Side-chain swaps in a nanobody modelled against the thioesterase YigI

We start with a 119-residue nanobody that sits across the strands of YigI, a medium/long-chain acyl-CoA thioesterase from Gammaproteobacteria, and reaches a nearby loop and helix. Every structure and binding outcome here is computed, and nothing has been measured.

Target: MSKLASLGYTLCEDMQGFSAIAGPYYEKTELGVVTRALEITEQHLNPQGVVHGGVSLAMMDFVIYRAIGDELTHDKQFATIQLNTNFLAAVKLGDVVYGRGRIQRSTRSVIFAEGELYTETRSTMQGTGIWKVLGSK

Starting design: DVQLVESGGGLVQAGGSLRLSCAASGFTVSDENMYWGRQAPGKGREWVSGIKGVTGKTAYASSVKGRFTISRDNAKNTLYLQMNNLKPEDTALYYCAKEEFGDGYKFYWGQGTQVTVSS

Predicted structure:
């Protein structure tokens, strides 16, 4: 049993393709507050045994994308235009990384949004970005 | 700097209504994700309702859905909780909360206002 299952997290929907490889990601919802999570395992390490920076980048993109859907709709597609991130602290094997995102500004065609990744003890990444509204899936 | 002051609590008979207010200062309510929580005697704190700042999307705990309505008045910088058809199990200290995004999973909580529902 994963750490996340024992904490009441469930596997995110549509965990397939790259998201399944870079993840898998889990989630827990309380009153419209959705927290996503990833347990760091050996598959997330670079050859030096350190968490690959791309793992955090992929998680940030996923977290923000899903947060946009939570606030607006999961029936539309959004395309990433820009994602800027700051790596704030190291992530290591066995960590659980949590993530939350929120919309900063929503227009008909463009969404500005931000995200944060953190462990139980500290923030590990901050992100901001821009998404294009494409249409129905 | 940030301040949340709840009011509007009191004693009410079952089936009655109350409107709670949360006057905010130090930030703009419509820019932030805002929430109501409550804590009954001898129990843990539970989330009641939330409203997203940018979209205005609302959410409710299943125990209050259809009876409670979260709203806000941007001109007064105030969050509200309209509570209808109150039940004794709604008796609790009610808190408003502001999300502290960018500092992990943190919230700024008010001091609370007591709601007591008599049978």
């Amino acid at each position: 049993m994963s750490k996340l299952a024992s904490l009441g997290y469930t596997l995110c929907e549509d965990m397939q393709g790259f998201s399944a490889i870079a993840g898998p990601y889990y989630e827990k919802t309380e009153l419209g507050v959705v927290t996503r999570a990833l347990e760091i395992t050996e598959q997330h390490l670079n050859p030096q045994g350190v968490v690959h920076g791309g793992v955090s980048l992929a998680m940030m993109d996923f977290v923000i994308y899903r947060a946009i859907g939570d606030e607006l709709t999961h029936d539309k597609q959004f395309a990433t235009i820009q994602l800027n991130t700051n790596f704030l602290a190291a992530v290591k094997l066995g960590d659980v990384v949590y993530g939350r995102g929120r919309i900063q500004r929503s227009t008909r065609s463009v969404i500005f949004a931000e995200g944060e990744l953190y462990t139980e003890t500290r923030s590990t990444m901050q992100g901001t970005g821009i998404w294009k509204v494409l249409g129905s899936k | 700097d940030v301040q949340l002051v709840e009011s509007g609590g009191g004693l009410v008979q079952a089936g009655g209504s109350l409107r709670l207010s949360c006057a905010a200062s130090g930030f703009t309510v419509s820019d932030e994700n805002m929430y109501w929580g409550r804590q009954a005697p001898g129990k843990g704190r539970e989330w009641v309702s939330g409203i997203k700042g940018v979209t205005g999307k609302t959410a409710y705990a299943s125990s209050v859905k259809g009876r409670f309505t979260i709203s806000r008045d941007n001109a007064k910088n105030t969050l509200y909780l309209q509570m209808n058809n109150l039940k004794p199990e709604d008796t609790a200290l009610y808190y408003c909360a502001k999300e502290e995004f960018g500092d992990g999973y943190k919230f700024y909580w008010g001091q609370g206002t007591q709601v007591t529902v008599s049978s």

Numbering is sequential along each chain, and residues belong to the binder unless marked as the target's. In CDR3, F101 lies across target R100 to R102 and E114 to E116. The backbones of G102, D103 and G104 hydrogen-bond to target E116, while Y105 rests on target R100 and Y118. Salt bridges join E99 to target R100, and E32 in CDR1 to target R102. In CDR2, K52, T55 and K57 gather around target E71 on the helix, and V54 meets target I103 and Q104. Finally, Y35 touches target V33, and framework W47 leans on target L31.

Each trial changes the best design so far, which we call the working design.

1. The swap is T55->K, and predicted binding is greatly weakened relative to the working design. T55 in CDR2 sits against target E71, so lysine might seem to offer a salt bridge, yet the binder no longer has a reliable placement. Perhaps the long side chain does not fit, or adds too much positive charge alongside K52 and K57.

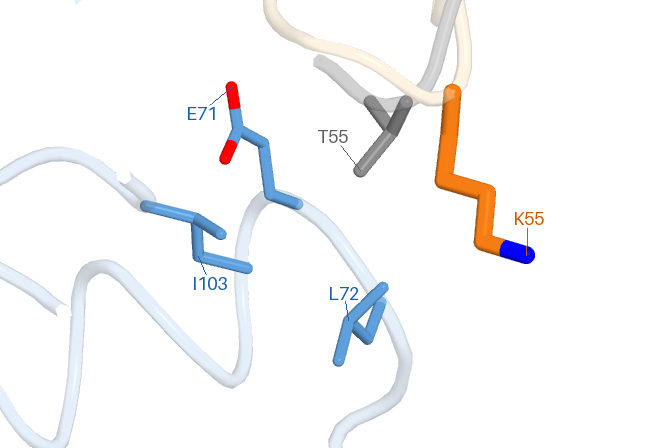
T55->K with the old side chain in gray, the new one in orange, and target E71, L72 and I103 in blue. Dashes in these pictures mark polar contacts in a single prediction; a bond that most other predictions lack is treated as absent in the text.

2. With Y35->N and D103->E, the modelled association with the target seems to hold. N35 gives up the ring's contact with target V33 and only grazes target L31, while E103 keeps the backbone bond to target E116. New contacts may compensate: W47 meets target G32, F107 meets target L31, and T55 hydrogen-bonds to target E71. A tie leaves the working design as it is.

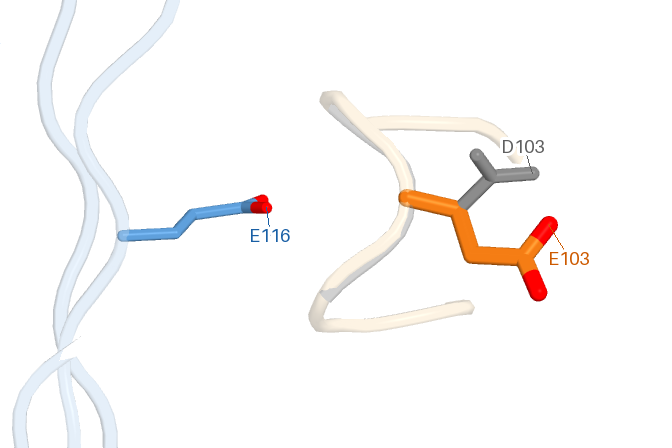
D103->E beside target E116.

3. After G102->Y and D103->Y, the binder is predicted to lose affinity relative to the working design. Y103 retains the backbone bond to target E116, but Y102 trades its own for a hydrogen bond to target E114, and F101 loses contact with target E116. Glycine allows turns that other residues resist, so replacing it may distort this part of CDR3, although the swaps are not tested separately.

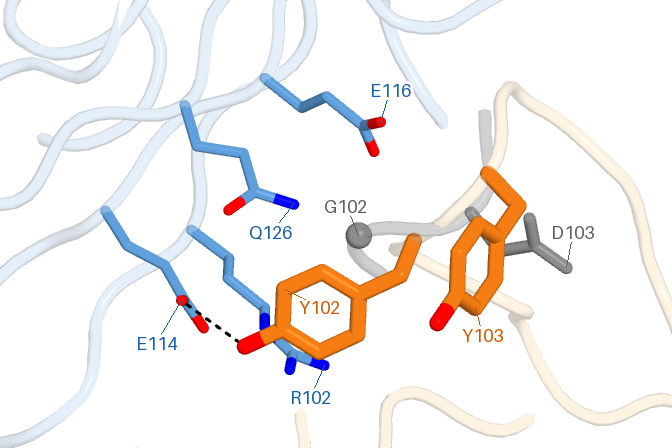
G102->Y and D103->Y with target R102, E114, E116 and Q126.

4. The swaps are Y105->R and F107->Y, and predicted binding is essentially unchanged. R105 still lies against target Y118 but loses the tyrosine's contact with target R100. Further along CDR3, position 107 only brushes target R100 with either ring. Arginine's flat end can rest on an aromatic ring, which may let it stand in for tyrosine. Neither swap is kept.

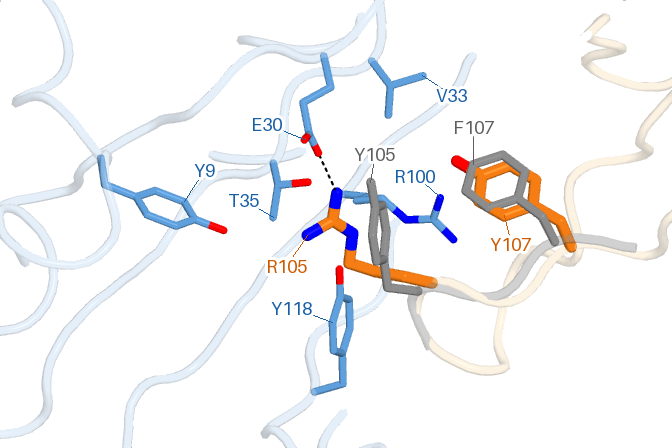
Y105->R and F107->Y among target residues including R100 and Y118.

5. With G104->Y and F107->D, the modelled association seems to deteriorate sharply. Beforehand, G104 bonds through its backbone to target E116 and F107 hardly reaches target R100. Afterwards, there is no trustworthy arrangement to inspect. A large ring could crowd the turn, or aspartate could remove hydrophobic support from CDR3, and we cannot tell which matters.

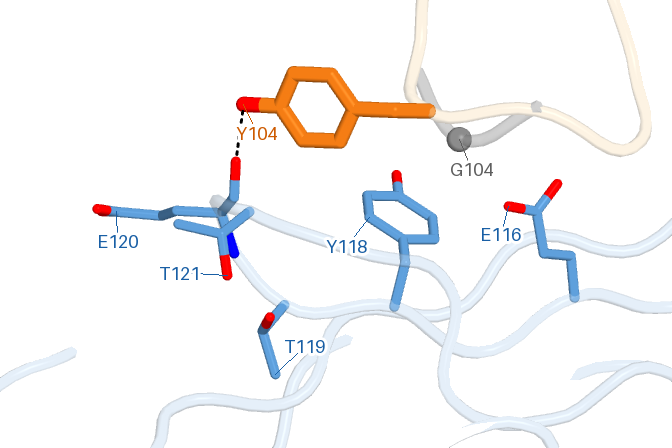
G104->Y with target E116 and Y118 through T121.

6. After G104->A and Y105->W, the binder is expected to roughly match the working design in affinity. A104 keeps the backbone bond to target E116, adds one to target S123, and touches target Y118 and R122. W105 preserves the tyrosine's contacts, reaches target V33 and makes a backbone bond to target E116. The richer contacts do not explain the tie, and we keep neither swap.

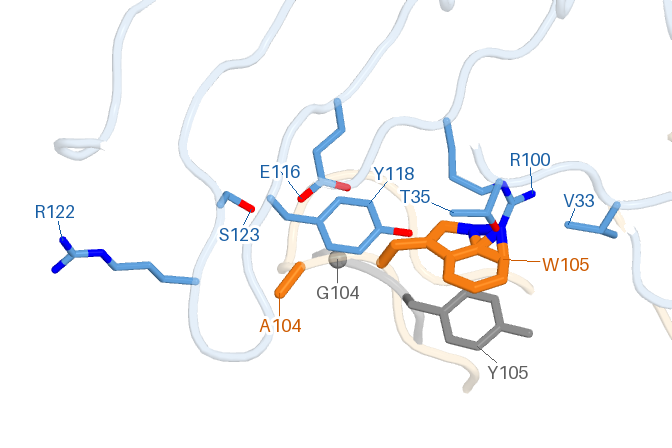
G104->A and Y105->W with target V33, R100, E116, Y118, R122 and S123.

7. The swap is F101->K, and predicted binding is much weaker than in the working design. The phenyl ring covers the target strands at R100 to R102 and E114 to E116, whereas the lysine variant cannot be placed with confidence. This single swap isolates the position's importance. Although the patch is rich in charges, its backbone and side-chain stems probably form a floor suited to a flat, nonpolar ring.

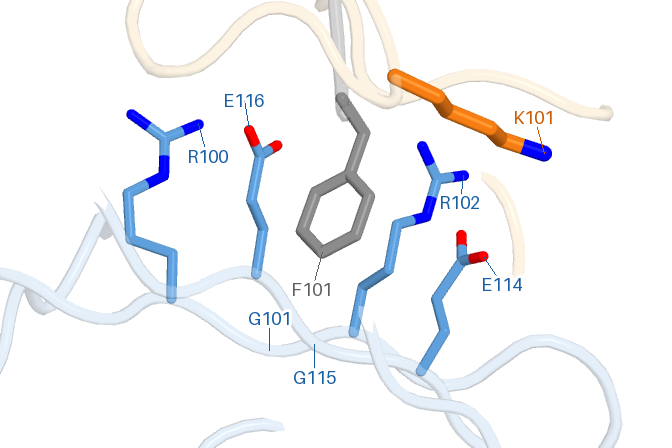
F101->K with target R100 to R102 and E114 to E116.

8. With E32->P, the computed association seems to deteriorate. The CDR1 glutamate forms a salt bridge with target R102, which proline scarcely reaches. The backbone of neighbouring D31 picks up a hydrogen bond to that arginine, apparently too little to compensate. Losing the charge pair is the simplest explanation, though proline may also constrain the loop.

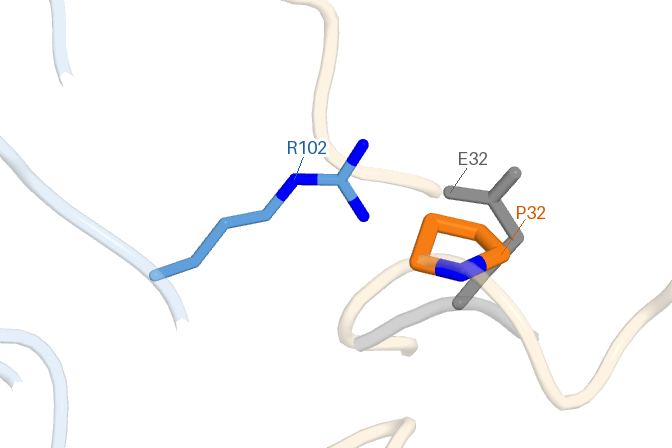
E32->P beside target R102.

9. After T55->V and F101->Y, the binder is predicted to suffer a large loss in affinity. T55 had rested on target E71 and F101 on the strands, but now the binder's position is uncertain. Valine removes a hydroxyl beside an acidic residue, while tyrosine adds one to a closely surrounded ring. Either could be costly, despite the similar shapes.

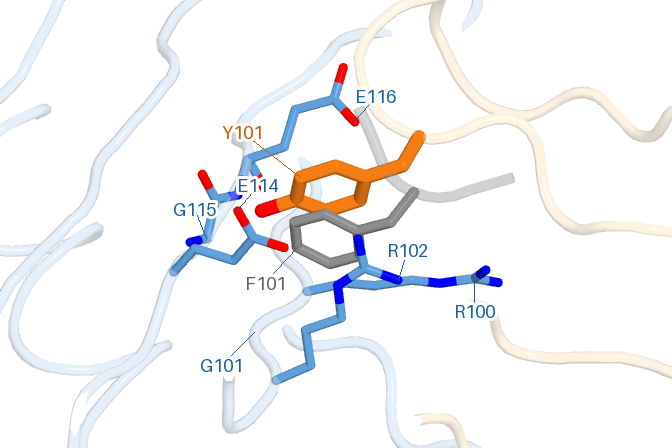
F101->Y with target R100 to R102 and E114 to E116.

10. The swaps are G102->Y and G104->A, and predicted binding is weakened. Y102 lies against target E114 and hydrogen-bonds to it, but the backbone bonds from positions 102 to 104 to target E116 disappear, as does F101's contact there. Since A104 is tolerated in trial 6 and Y102 also features in the loss in trial 3, suspicion falls on the tyrosine.

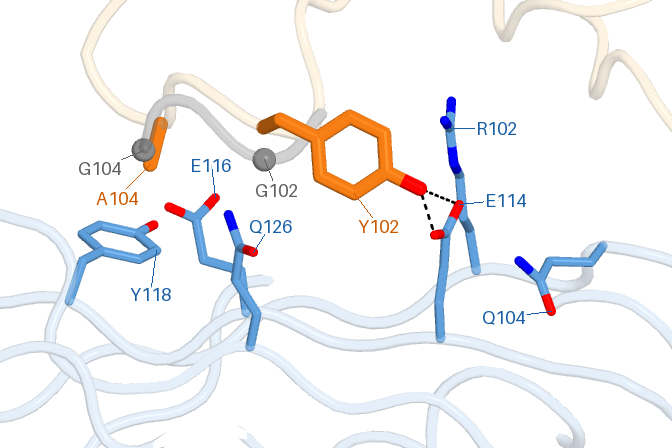
G102->Y and G104->A among target residues including E114, E116 and Y118.

11. With Y35->F and F101->Q, the modelled association seems to deteriorate severely. No dependable pose remains from which to read new contacts. One swap takes a hydroxyl from the ring touching target V33, and the other replaces the ring spanning the target strands with a flexible amide. Trial 7 makes the second the likelier cause, without clearing the first.

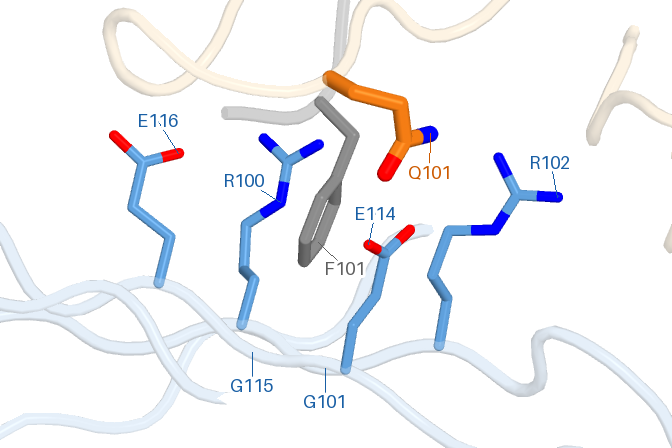
F101->Q with target R100 to R102 and E114 to E116.

12. After F101->H and D103->H, the binder is expected to show a loss in affinity. Its placement becomes doubtful, so neither the ring's seat on the strands nor position 103's backbone bond to target E116 can be confirmed. Histidine is smaller and more polar than phenylalanine, which suggests that flatness alone is insufficient at 101, though H103 may share the blame.

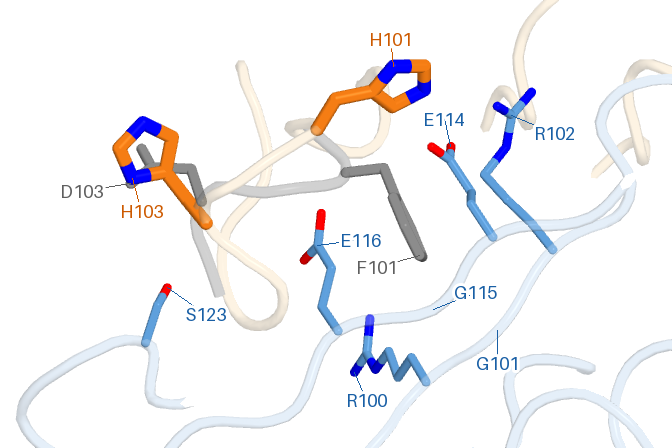
F101->H and D103->H with target R100 to R102, E114 to E116 and S123.

13. The swaps are N33->W and D103->S, and predicted binding is improved relative to the working design. In CDR1, N33 only skims target E71 and R102, whereas W33 settles against target V33 and R102, plausibly filling an underused space. S103 keeps the backbone bond to target E116 while removing a negative charge near it. Elsewhere, Y35 and A59 meet target L31, and T55 hydrogen-bonds to target E71. We cannot divide the credit, and both swaps enter the working design.

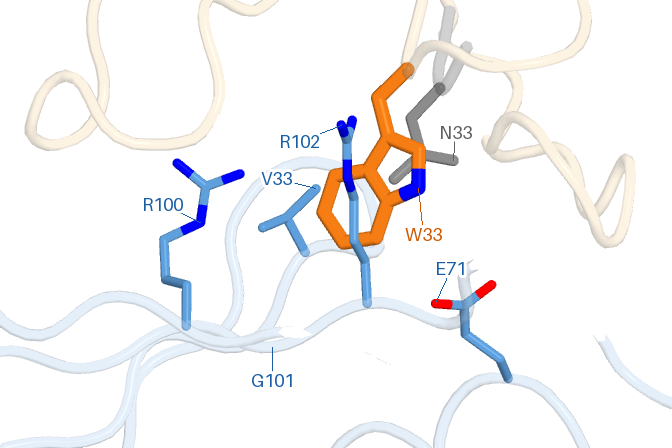
N33->W with target V33, E71 and R100 to R102.

14. With D31->Y and Y105->R, the computed association seems to improve. Position 31 in CDR1 makes only glancing contact with target R102 before and after. R105 rests on target R100 and Y118 as tyrosine did, even though it brings a positive charge close to the target arginine. These contacts do not account for the gain. Both swaps are carried forward.

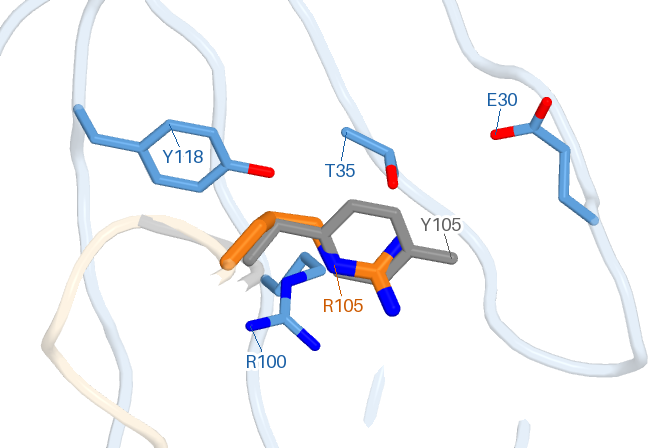
Y105->R with target E30, T35, R100 and Y118.

15. After Y31->F and T55->A, the binder is predicted to lose affinity relative to the working design. F31 gains contact with target R102 and Q104, but A55 has no consistent partner where threonine met target E71. K52 also lets go of target E71, and V54 of target Q104. A loosening of CDR2 may outweigh the added ring contacts, so we stay with Y31 and T55.

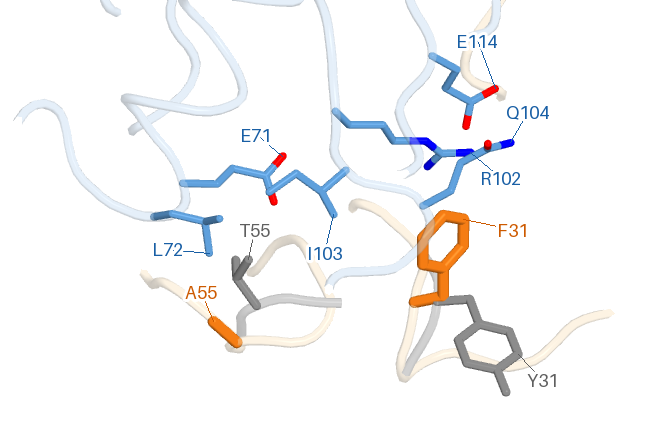
Y31->F and T55->A among target residues including E71, R102, I103 and Q104.

16. The swap is K52->Y, and predicted binding is stronger than in the working design. The CDR2 lysine bonds to the backbone of target G32 and touches target V33 and E71. Tyrosine bonds instead to the backbone of target L31 and stays against target V33. Meanwhile, W33 reaches target R100, and G104 gains a backbone bond to target S123. A rigid ring with a polar tip probably suits this hydrophobic edge and its exposed backbone. We keep Y52.

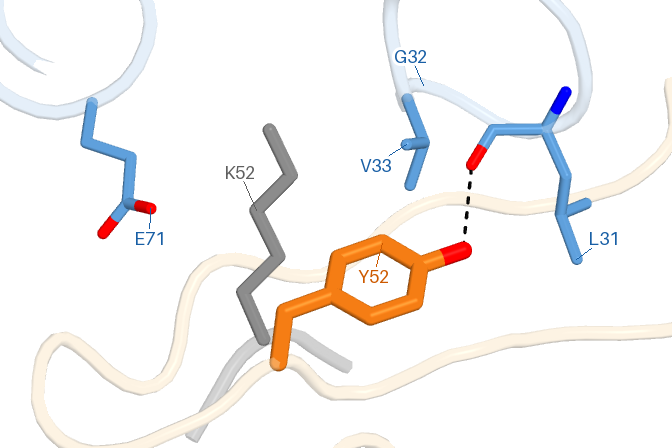
K52->Y with target L31, G32, V33 and E71.

17. With Y52->K and R105->Y, the modelled association seems to deteriorate greatly. K52 returns to target G32 and E71, and the contacts of W33 with target R100 and G104 with target S123 vanish. Y105 still touches target R100 and Y118, and relieving the like-charge pairing brings no rescue. Undoing trial 16 probably explains part of the loss, and its size hints that R105 helps too. The working design stands.

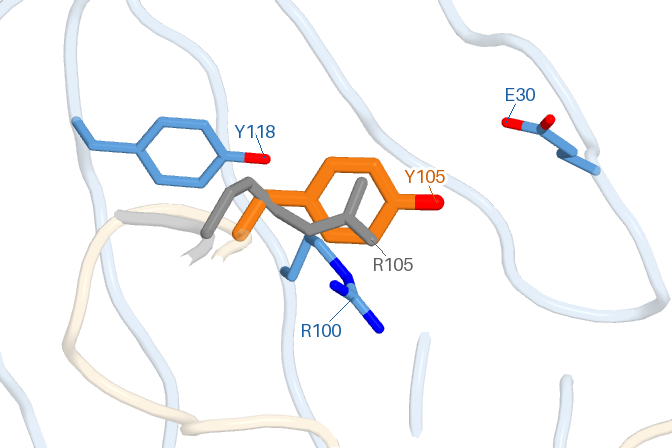
R105->Y with target E30, R100 and Y118.

The best design overall comes from trial 16 and carries D31->Y, N33->W, K52->Y, D103->S and Y105->R. It is predicted to bind far better than the starting design, with a confidently modelled interface.

Final design: DVQLVESGGGLVQAGGSLRLSCAASGFTVSYEWMYWGRQAPGKGREWVSGIYGVTGKTAYASSVKGRFTISRDNAKNTLYLQMNNLKPEDTALYYCAKEEFGSGRKFYWGQGTQVTVSS

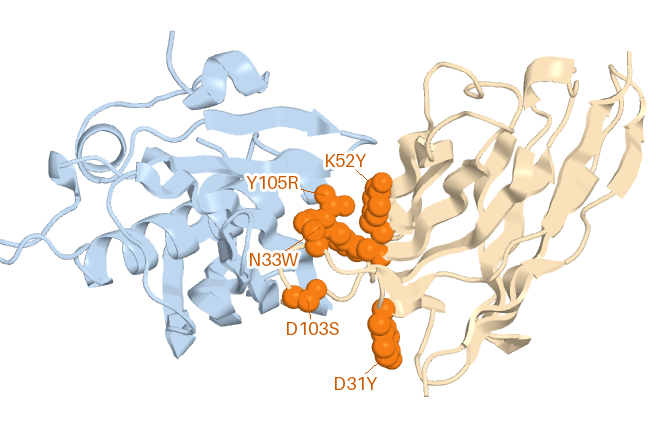
The whole final complex, with the target in pale blue, the binder in pale orange and the side chains that differ from the start as orange spheres.

So what does this target want? The predictions favor phenylalanine at 101, lying across the strands, followed by a compact turn whose backbone bonds to target E116 and S123. Glycine, serine and glycine fill positions 102 to 104 in the best design, with some latitude at 103 and room for alanine at 104. Acidic side chains at 32 and 99 pair with target R102 and R100, although only position 32 is tested.

Around that centre, the predictions favor aromatic residues facing target L31 and V33: tyrosine at 52, supported by a single swap, and tryptophan at 33, supported only together with S103. A small hydroxyl-bearing side chain at 55 appears to suit target E71, since every variant lacking the threonine fares worse. Position 105 accepts a ring or arginine against target Y118, and R105 brings a predicted gain when introduced with Y31.

The predictions argue against charged or more polar replacements for F101, proline in place of the E32 salt bridge and, on the evidence of paired swaps, bulky rings at 102 or 104. They favor adding contacts around the edge while leaving the central ring and its backbone-bonded turn undisturbed.